# Substitutions in a nanobody designed against a ubiquitin-like domain

The target was a ubiquitin-like domain-containing protein from Neoptera, possibly represented by a single domain.

Target sequence: MKVTVTTLSDEIFVLDVSEDLELENFKAFCEIESGLSARDILIVHEGKPLLDGGLSLKSHGVKDGDVVILQHIQSQQPDLSEFD

Starting nanobody binder, numbered sequentially along the chain: QVQLQESGGGLVQAGGSLRLSCTTSGLTSLILLMSWFRQAPGEEREFVGAIRSFSGRTDYADSVKGRFTISRDNAKNTFYLQMNSLKTEDTAVYYCAALSVDYGYRSGRYGYWGQGTQVTVSS

Structure prediction before any mutation:
């Protein structure tokens, strides 16, 4: 199954993976190809975020030739270490 | 479930060239990245370079940048290290390694390693 991955900054790469590949492993490929940490990315397919790391791409409804958007999410807590 | 085998090592004069090969077999569809490392006697193992499984984008250590090139031939399940302008400092055992989702990735380690091939650069 070939999946086109695009970023909001217009980077594009194609992954050719098993349709049974779990989302968490798909995100590992995205990390290596993009340089963004897997924990900090969100995969969006047809306007819907894919959230279950244990389910396959096929189980999320991703089909051969589909496009997904890789969004970089930043989890940020207040920086309390900067208090004088 | 991945087997790696290096070949192409040998003795070469400084300024010369050598091409190493790494053949892969087994469950190669889970490989994220292929890398070359080297280790000289009494030293720690050193990263040389890597190639990503899908984009083919490469990274190199500063000590080899501009002299070494990694490439692959997917039809042969082989990736290569082309070493040009060799120096005596490049003398080492060279290893290929695979970063794979089934073993090593989640612990931050290369899970699969070849047995190594010796490169000796004489002055």
């Amino acid at each position: 199954m070939k999946v086109t991955v695009t970023t909001l900054s217009d980077e594009i790469f194609v992954l050719d993976v098993s349709e049974d590949l779990e989302l968490e492993n798909f995100k590992a490929f995205c990390e290596i190809e993009s340089g963004l940490s897997a924990r900090d990315i969100l995969i969006v397919h047809e306007g819907k975020p894919l959230l279950d790391g244990g389910l396959s791409l096929k189980s999320h409804g991703v089909k051969d030739g589909d496009v997904v958007i890789l969004q970089h999410i930043q989890s940020q807590q207040p920086d309390l270490s900067e208090f004088d | 479930q991945v087997q790696l085998q290096e070949s192409g090592g040998g003795l070469v004069q400084a300024g010369g060239s050598l091409r190493l090969s790494c053949t892969t077999s087994g469950l190669t569809s889970l490989i994220l990245l292929m890398s070359w490392f080297r280790q000289a006697p009494g030293e720690e193992r050193e990263f040389v370079g890597a190639i990503r499984s899908f984009s083919g984008r490469t990274d190199y250590a500063d000590s080899v940048k501009g002299r070494f090139t990694i490439s692959r031939d997917n039809a042969k399940n082989t990736f290569y290290l082309q070493m040009n302008s060799l120096k005596t400092e490049d003398t080492a055992v060279y290893y290929c390694a695979a970063l794979s989702v089934d073993y090593g990735y989640r612990s931050g380690r290369y899970g699969y390693w070849g047995q190594g091939t010796q490169v000796t650069v004489s002055s």

All structures were computer models, and all effects on binding were predicted from their interfaces rather than measured.

## 1. S29Y

Binder S29, in CDR1, only grazed target F29. In essence, S29Y was predicted to reduce binding sharply relative to the starting design. The variant had no reliable pose, and the serine's marginal contact did not explain the loss.

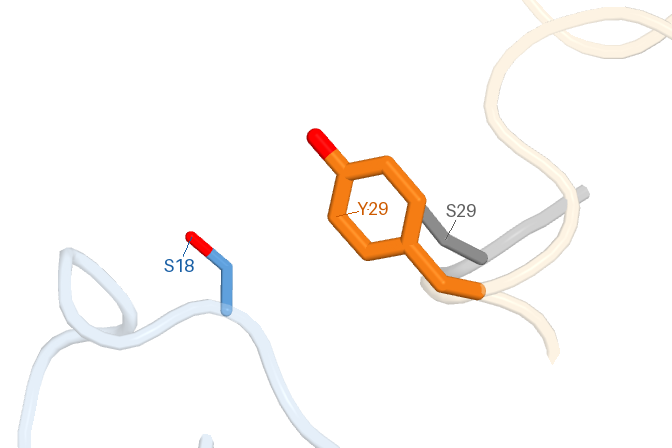
S29Y near target S18, with the old side chain gray, the new one orange and target residues blue. In every panel, a dashed line is a polar contact in that particular model; the description keeps to bonds found in a majority of the models.

## 2. S55A

Binder S55, in CDR2, hydrogen-bonded to target E33 through both backbone and side chain. With S55A, the binder was expected to bind less tightly. Alanine kept only the backbone bond, suggesting that the hydroxyl was a useful partner for the glutamate.

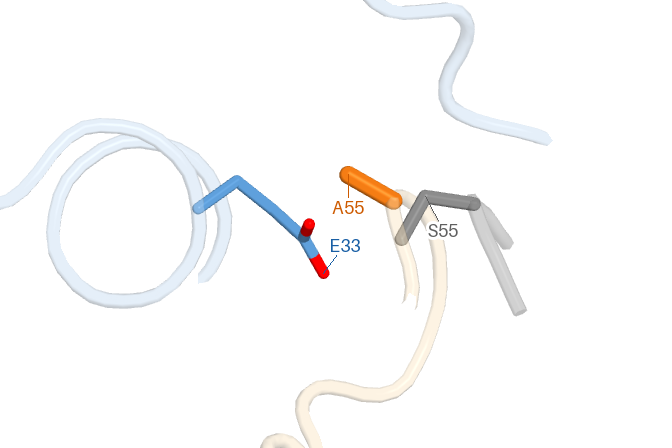
S55A near target E33.

## 3. R52E

Binder R52, in CDR2, packed against target I32 and E33 and hydrogen-bonded to the I32 backbone. The R52E variant was predicted to bind far less tightly than the working design, still the starting sequence. No convincing pose emerged. Glutamate probably could not replace arginine's hydrogen bond and may have repelled target E33.

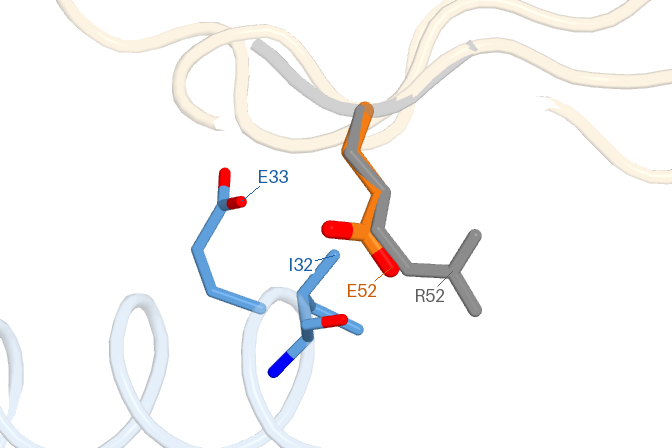
R52E laid onto the earlier pose, with target I32 and E33.

## 4. L33F+R57E

Binder L33 (CDR1) packed against target I32, while R57 (CDR2) formed a salt bridge with target E11 and a hydrogen bond to the target E33 backbone. The predicted effect of L33F+R57E was a large loss of binding. The complex could not be modelled reliably. Either a crowding ring or a reversed charge near acidic residues could have been responsible.

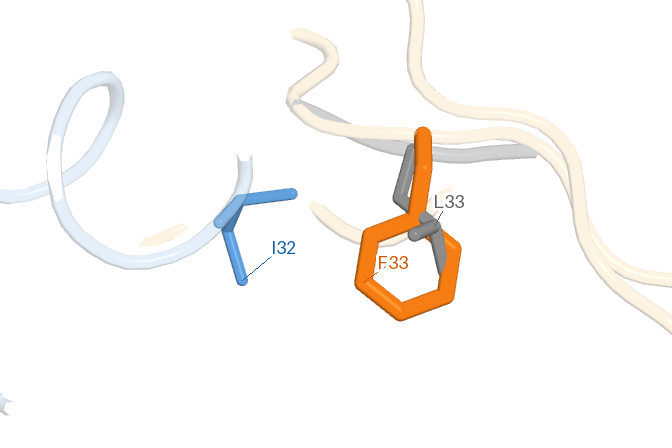
L33F laid onto the earlier pose, with target I32.

## 5. S29I+R106P

Binder S29 lay at the fringe of target F29, and R106 (CDR3) hydrogen-bonded to target N25. With S29I+R106P, much weaker binding was expected. The pose was uncertain. Proline cannot donate a hydrogen bond and may have distorted CDR3, but its effect was not separated from that of isoleucine.

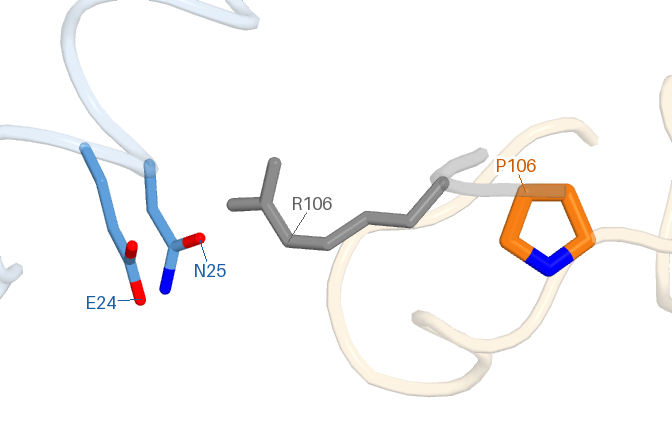
R106P laid onto the earlier pose, with target E24 and N25.

## 6. L33M+Y105F

Binder L33 rested on target I32, and Y105 (CDR3) packed against target A28 and E31, hydrogen-bonding to the latter. The L33M+Y105F variant was predicted to bind far less tightly than the working design. It had no dependable pose, perhaps because the tyrosine hydroxyl was missing or because flexible methionine fitted less well than leucine.

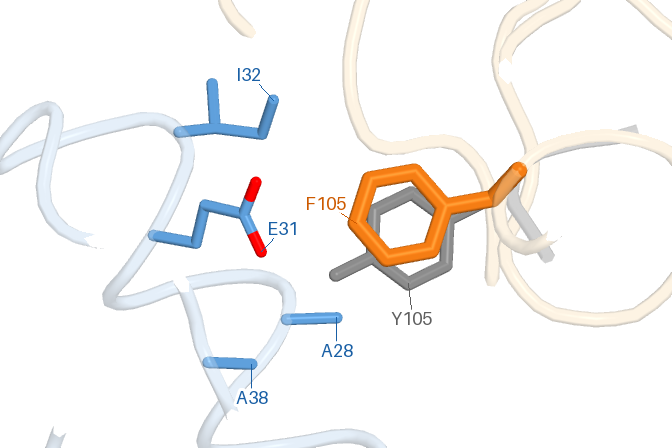
Y105F near target A28, E31, I32 and A38.

## 7. F54L

Binder F54 (CDR2) packed against target L15, D16, F29 and E33, with a backbone hydrogen bond to E33. F54L left predicted binding essentially as it was and was not adopted. Leucine retained only the contacts with target L15 and F29, and binder L33 lost its packing on target I32. The aromatic ring therefore seemed dispensable.

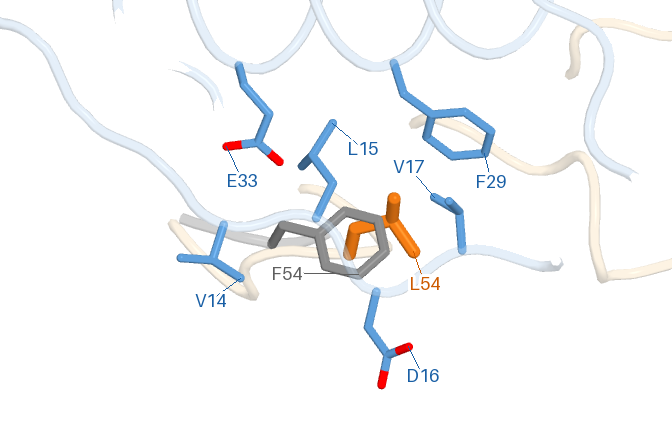
F54L near target L15, D16, F29 and E33.

## 8. L33Y+Y105F

This trial again altered binder L33, which touched target I32, and Y105, which touched target A28 and E31. With L33Y+Y105F, the binder was expected to bind much less tightly. No reliable pose was found. As in trial 6, the hydroxyl that bonded to target E31 was gone, but both trials also replaced binder L33, leaving the cause open.

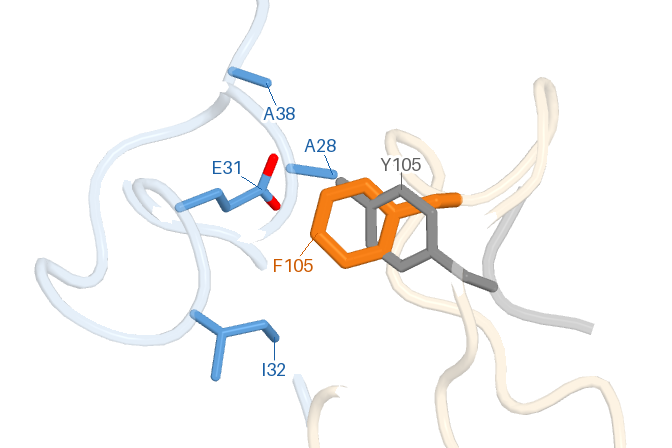
Y105F beside target A28, E31, I32 and A38.

## 9. R52M

Binder R52 lay against target I32 and E33, donating a hydrogen bond to the I32 backbone. The R52M variant was predicted to bind far more weakly than the working design. Its placement was uncertain. Since neither methionine nor glutamate served here, arginine's positively charged, hydrogen-bonding tip probably mattered more than chain length alone.

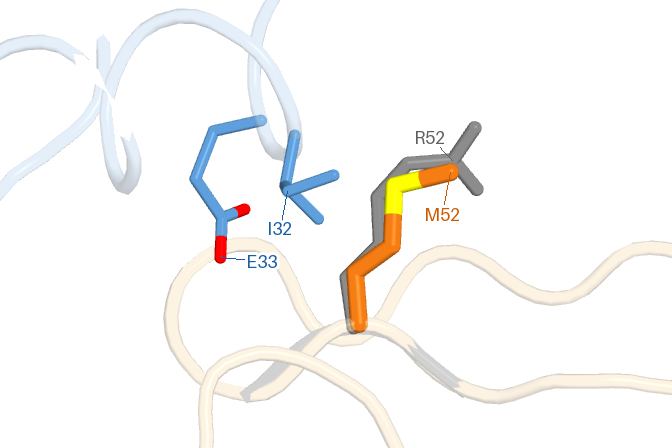
R52M laid onto the earlier pose, with target I32 and E33.

## 10. F54G+R106Y

Binder F54 contacted target L15, D16, F29 and E33, and R106 hydrogen-bonded to target N25. F54G+R106Y greatly boosted predicted binding, and the variant became the working design.

The pose shifted. Binder G54 formed a backbone-to-backbone hydrogen bond with target D16, while Y106 made no persistent contact. Binder R52 and R57 gained salt bridges to target E33, and binder L30 packed against target N25. Binder L33 and V101 lost their packing on target I32 and N25, respectively. Removing the ring may have let CDR2 approach the target strand, although neither substitution was tested alone.

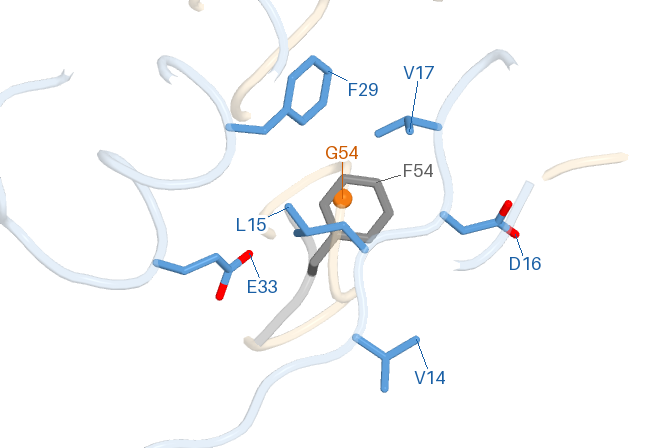
F54G near target L15, D16, F29 and E33.

## 11. I31L+Y106N

Binder I31 (CDR1) only brushed target F29, and Y106 had no stable contact. With I31L+Y106N, the binder was expected to bind far less tightly than the new working design. Contacts at both positions were unchanged, but binder R52 lost its salt bridge to target E33. The effect was probably indirect, perhaps through loop shape.

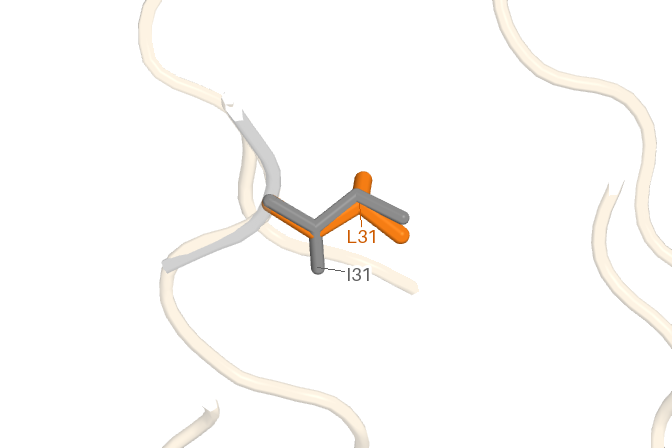
I31L, with no target residue close enough to be drawn.

## 12. L99Q

Binder L99 (CDR3) by now made only glancing contact with target I32. The L99Q variant was predicted to bind more tightly than the working design and replaced it.

Q99 had no lasting target contact, but the pose moved again. Binder V101 packed against target N25 and A28, and the binder G104 backbone hydrogen-bonded to N25. Binder L32 lost its packing on target I32, and Y105 lost both its packing on target A28 and its bond to E31. Glutamine may have helped by reseating CDR3 on the target helix.

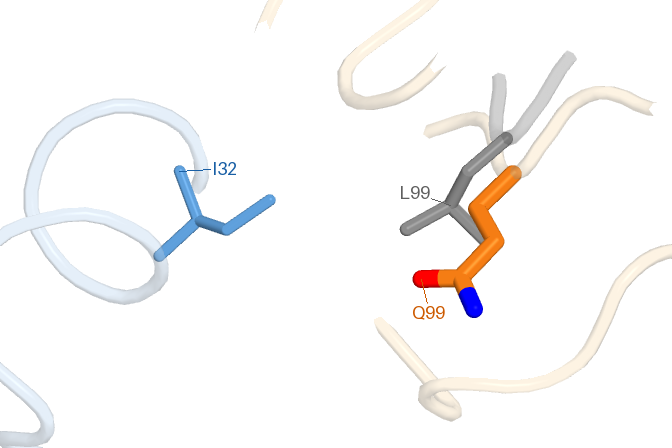
L99Q near target I32.

## 13. S29Y+S53T

Binder S29 grazed target S18, L21 and F29, and S53 (CDR2) grazed target D16 and F29. S29Y+S53T increased predicted binding, and both substitutions were carried forward.

Binder Y29 packed against target S18 and L21 and hydrogen-bonded to E22, whereas T53 remained peripheral. S29Y had been strongly unfavorable in trial 1. The intervening shifts may have brought this target loop within the tyrosine's reach, though a contribution from S53T could not be excluded.

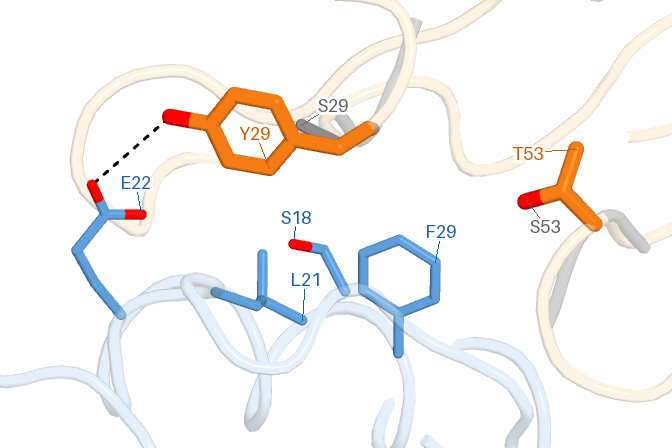
S29Y+S53T near target S18, L21, E22 and F29.

## 14. V101R

Binder V101 (CDR3) packed against target N25 and A28. With V101R, the binder was expected to bind less tightly. Arginine kept that packing and added a hydrogen bond to target N25, and binder L32 regained contact with target I32. However, binder Y29 and G104 lost their hydrogen bonds, and binder L33 lost the packing on target I32 that it had recovered. The long side chain seemingly disturbed more than it added.

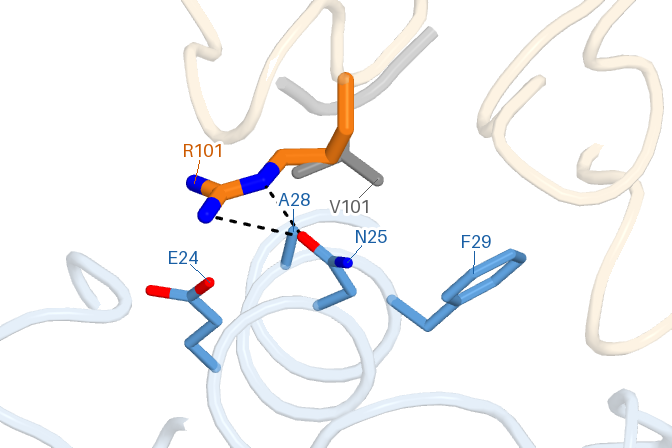
V101R near target E24, N25, A28 and F29.

## 15. S55F

Binder S55 still hydrogen-bonded to target E33. The S55F variant was predicted to bind far less tightly than the working design. No credible pose emerged. Like alanine, phenylalanine lacked the hydroxyl, and its bulk probably also crowded the site.

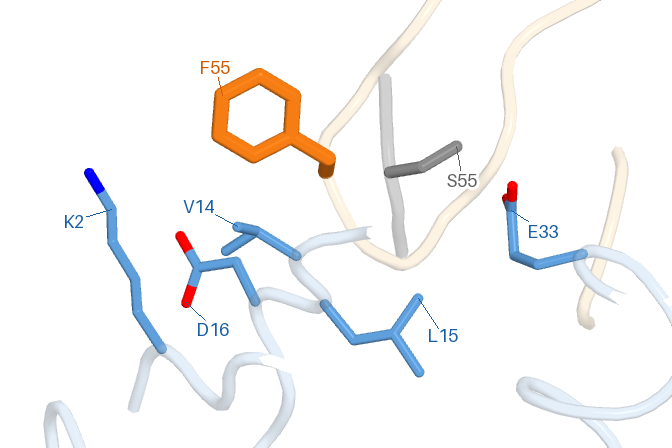
S55F near target V14, L15, D16 and E33.

## 16. Y29F+L32F

Binder Y29 packed against target S18 and L21 and hydrogen-bonded to E22, while binder L32 (CDR1) packed against target A28 and F29. Y29F+L32F sharply reduced predicted binding.

Binder F29 kept its packing without the hydrogen bond, and binder F32 packed only against target F29. Binder Y105 regained target A28, but V101 lost it, and binder L30 and G104 lost their contacts with target N25. The missing hydroxyl, the larger side chain at position 32, or both may have unsettled the loops.

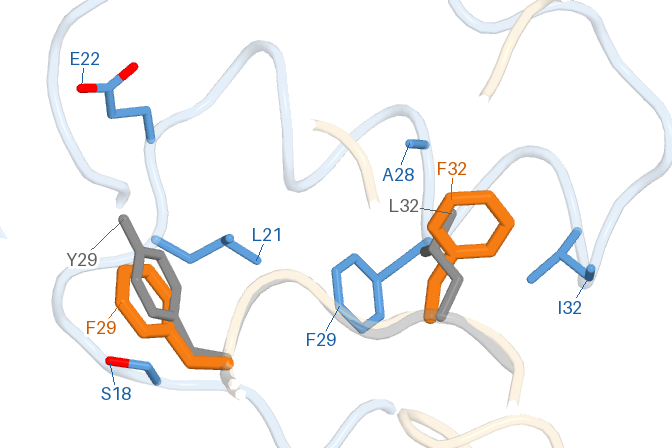
Y29F+L32F near target S18, L21, E22, A28, F29 and I32.

## 17. Y103R

Binder Y103 (CDR3) made only slight contact with target E24 and N25. With Y103R, the binder was expected to bind about as tightly, and the working design was retained. Arginine was equally peripheral, which probably explained why its charge brought no benefit near target E24.

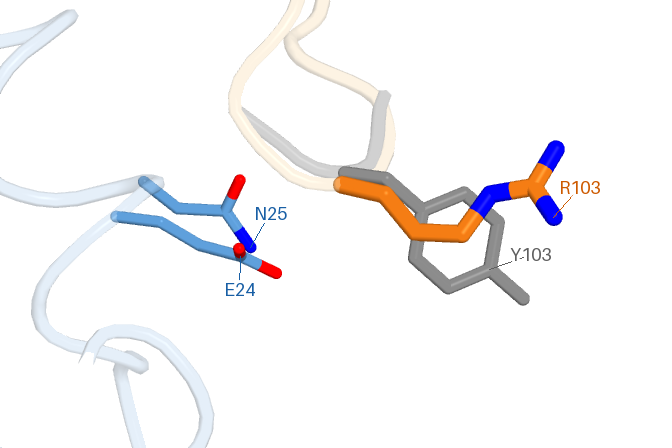
Y103R near target E24 and N25.

## Final design and target preferences

The best design, from trial 13, carried S29Y+S53T+F54G+L99Q+R106Y. Its interface was modelled with confidence, and its predicted binding far exceeded that of the starting design.

Final sequence: QVQLQESGGGLVQAGGSLRLSCTTSGLTYLILLMSWFRQAPGEEREFVGAIRTGSGRTDYADSVKGRFTISRDNAKNTFYLQMNSLKTEDTAVYYCAAQSVDYGYYSGRYGYWGQGTQVTVSS

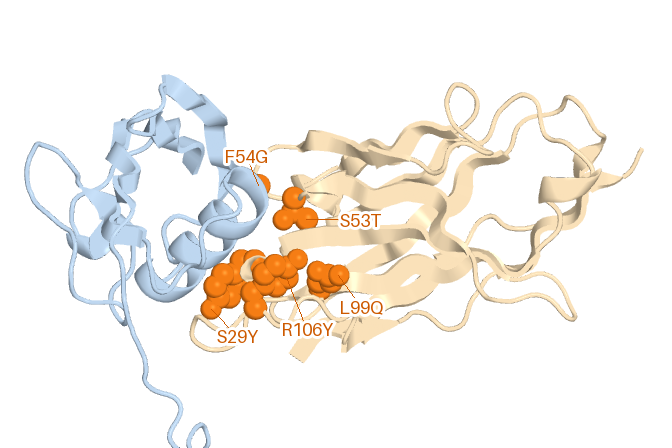
The final complex, with the target pale blue, the binder pale orange and side chains differing from the start shown as orange spheres.

The predictions favored a binder that covered the target helix from N25 to I32 with aliphatic side chains (L30, L32, L33 and V101) and surrounded that patch with hydrogen bonds. Target E33 was best served by arginine at binder position 52 and a small hydroxyl-bearing serine at 55. Binder glycines 54 and 104 offered backbone bonds to target D16 and N25, respectively. In the later pose, tyrosine at binder position 29 suited the target loop at S18, L21 and E22, and glutamine was preferred to leucine at binder position 99.

The models disfavored replacing binder R52 or S55 and placing arginine at 101. Paired substitutions that changed binder L32 or L33, or removed a tyrosine hydroxyl bonded to a target glutamate, also fared poorly, although individual effects were unresolved. Residues with little direct contact could still matter, apparently by shaping how the loops met the target.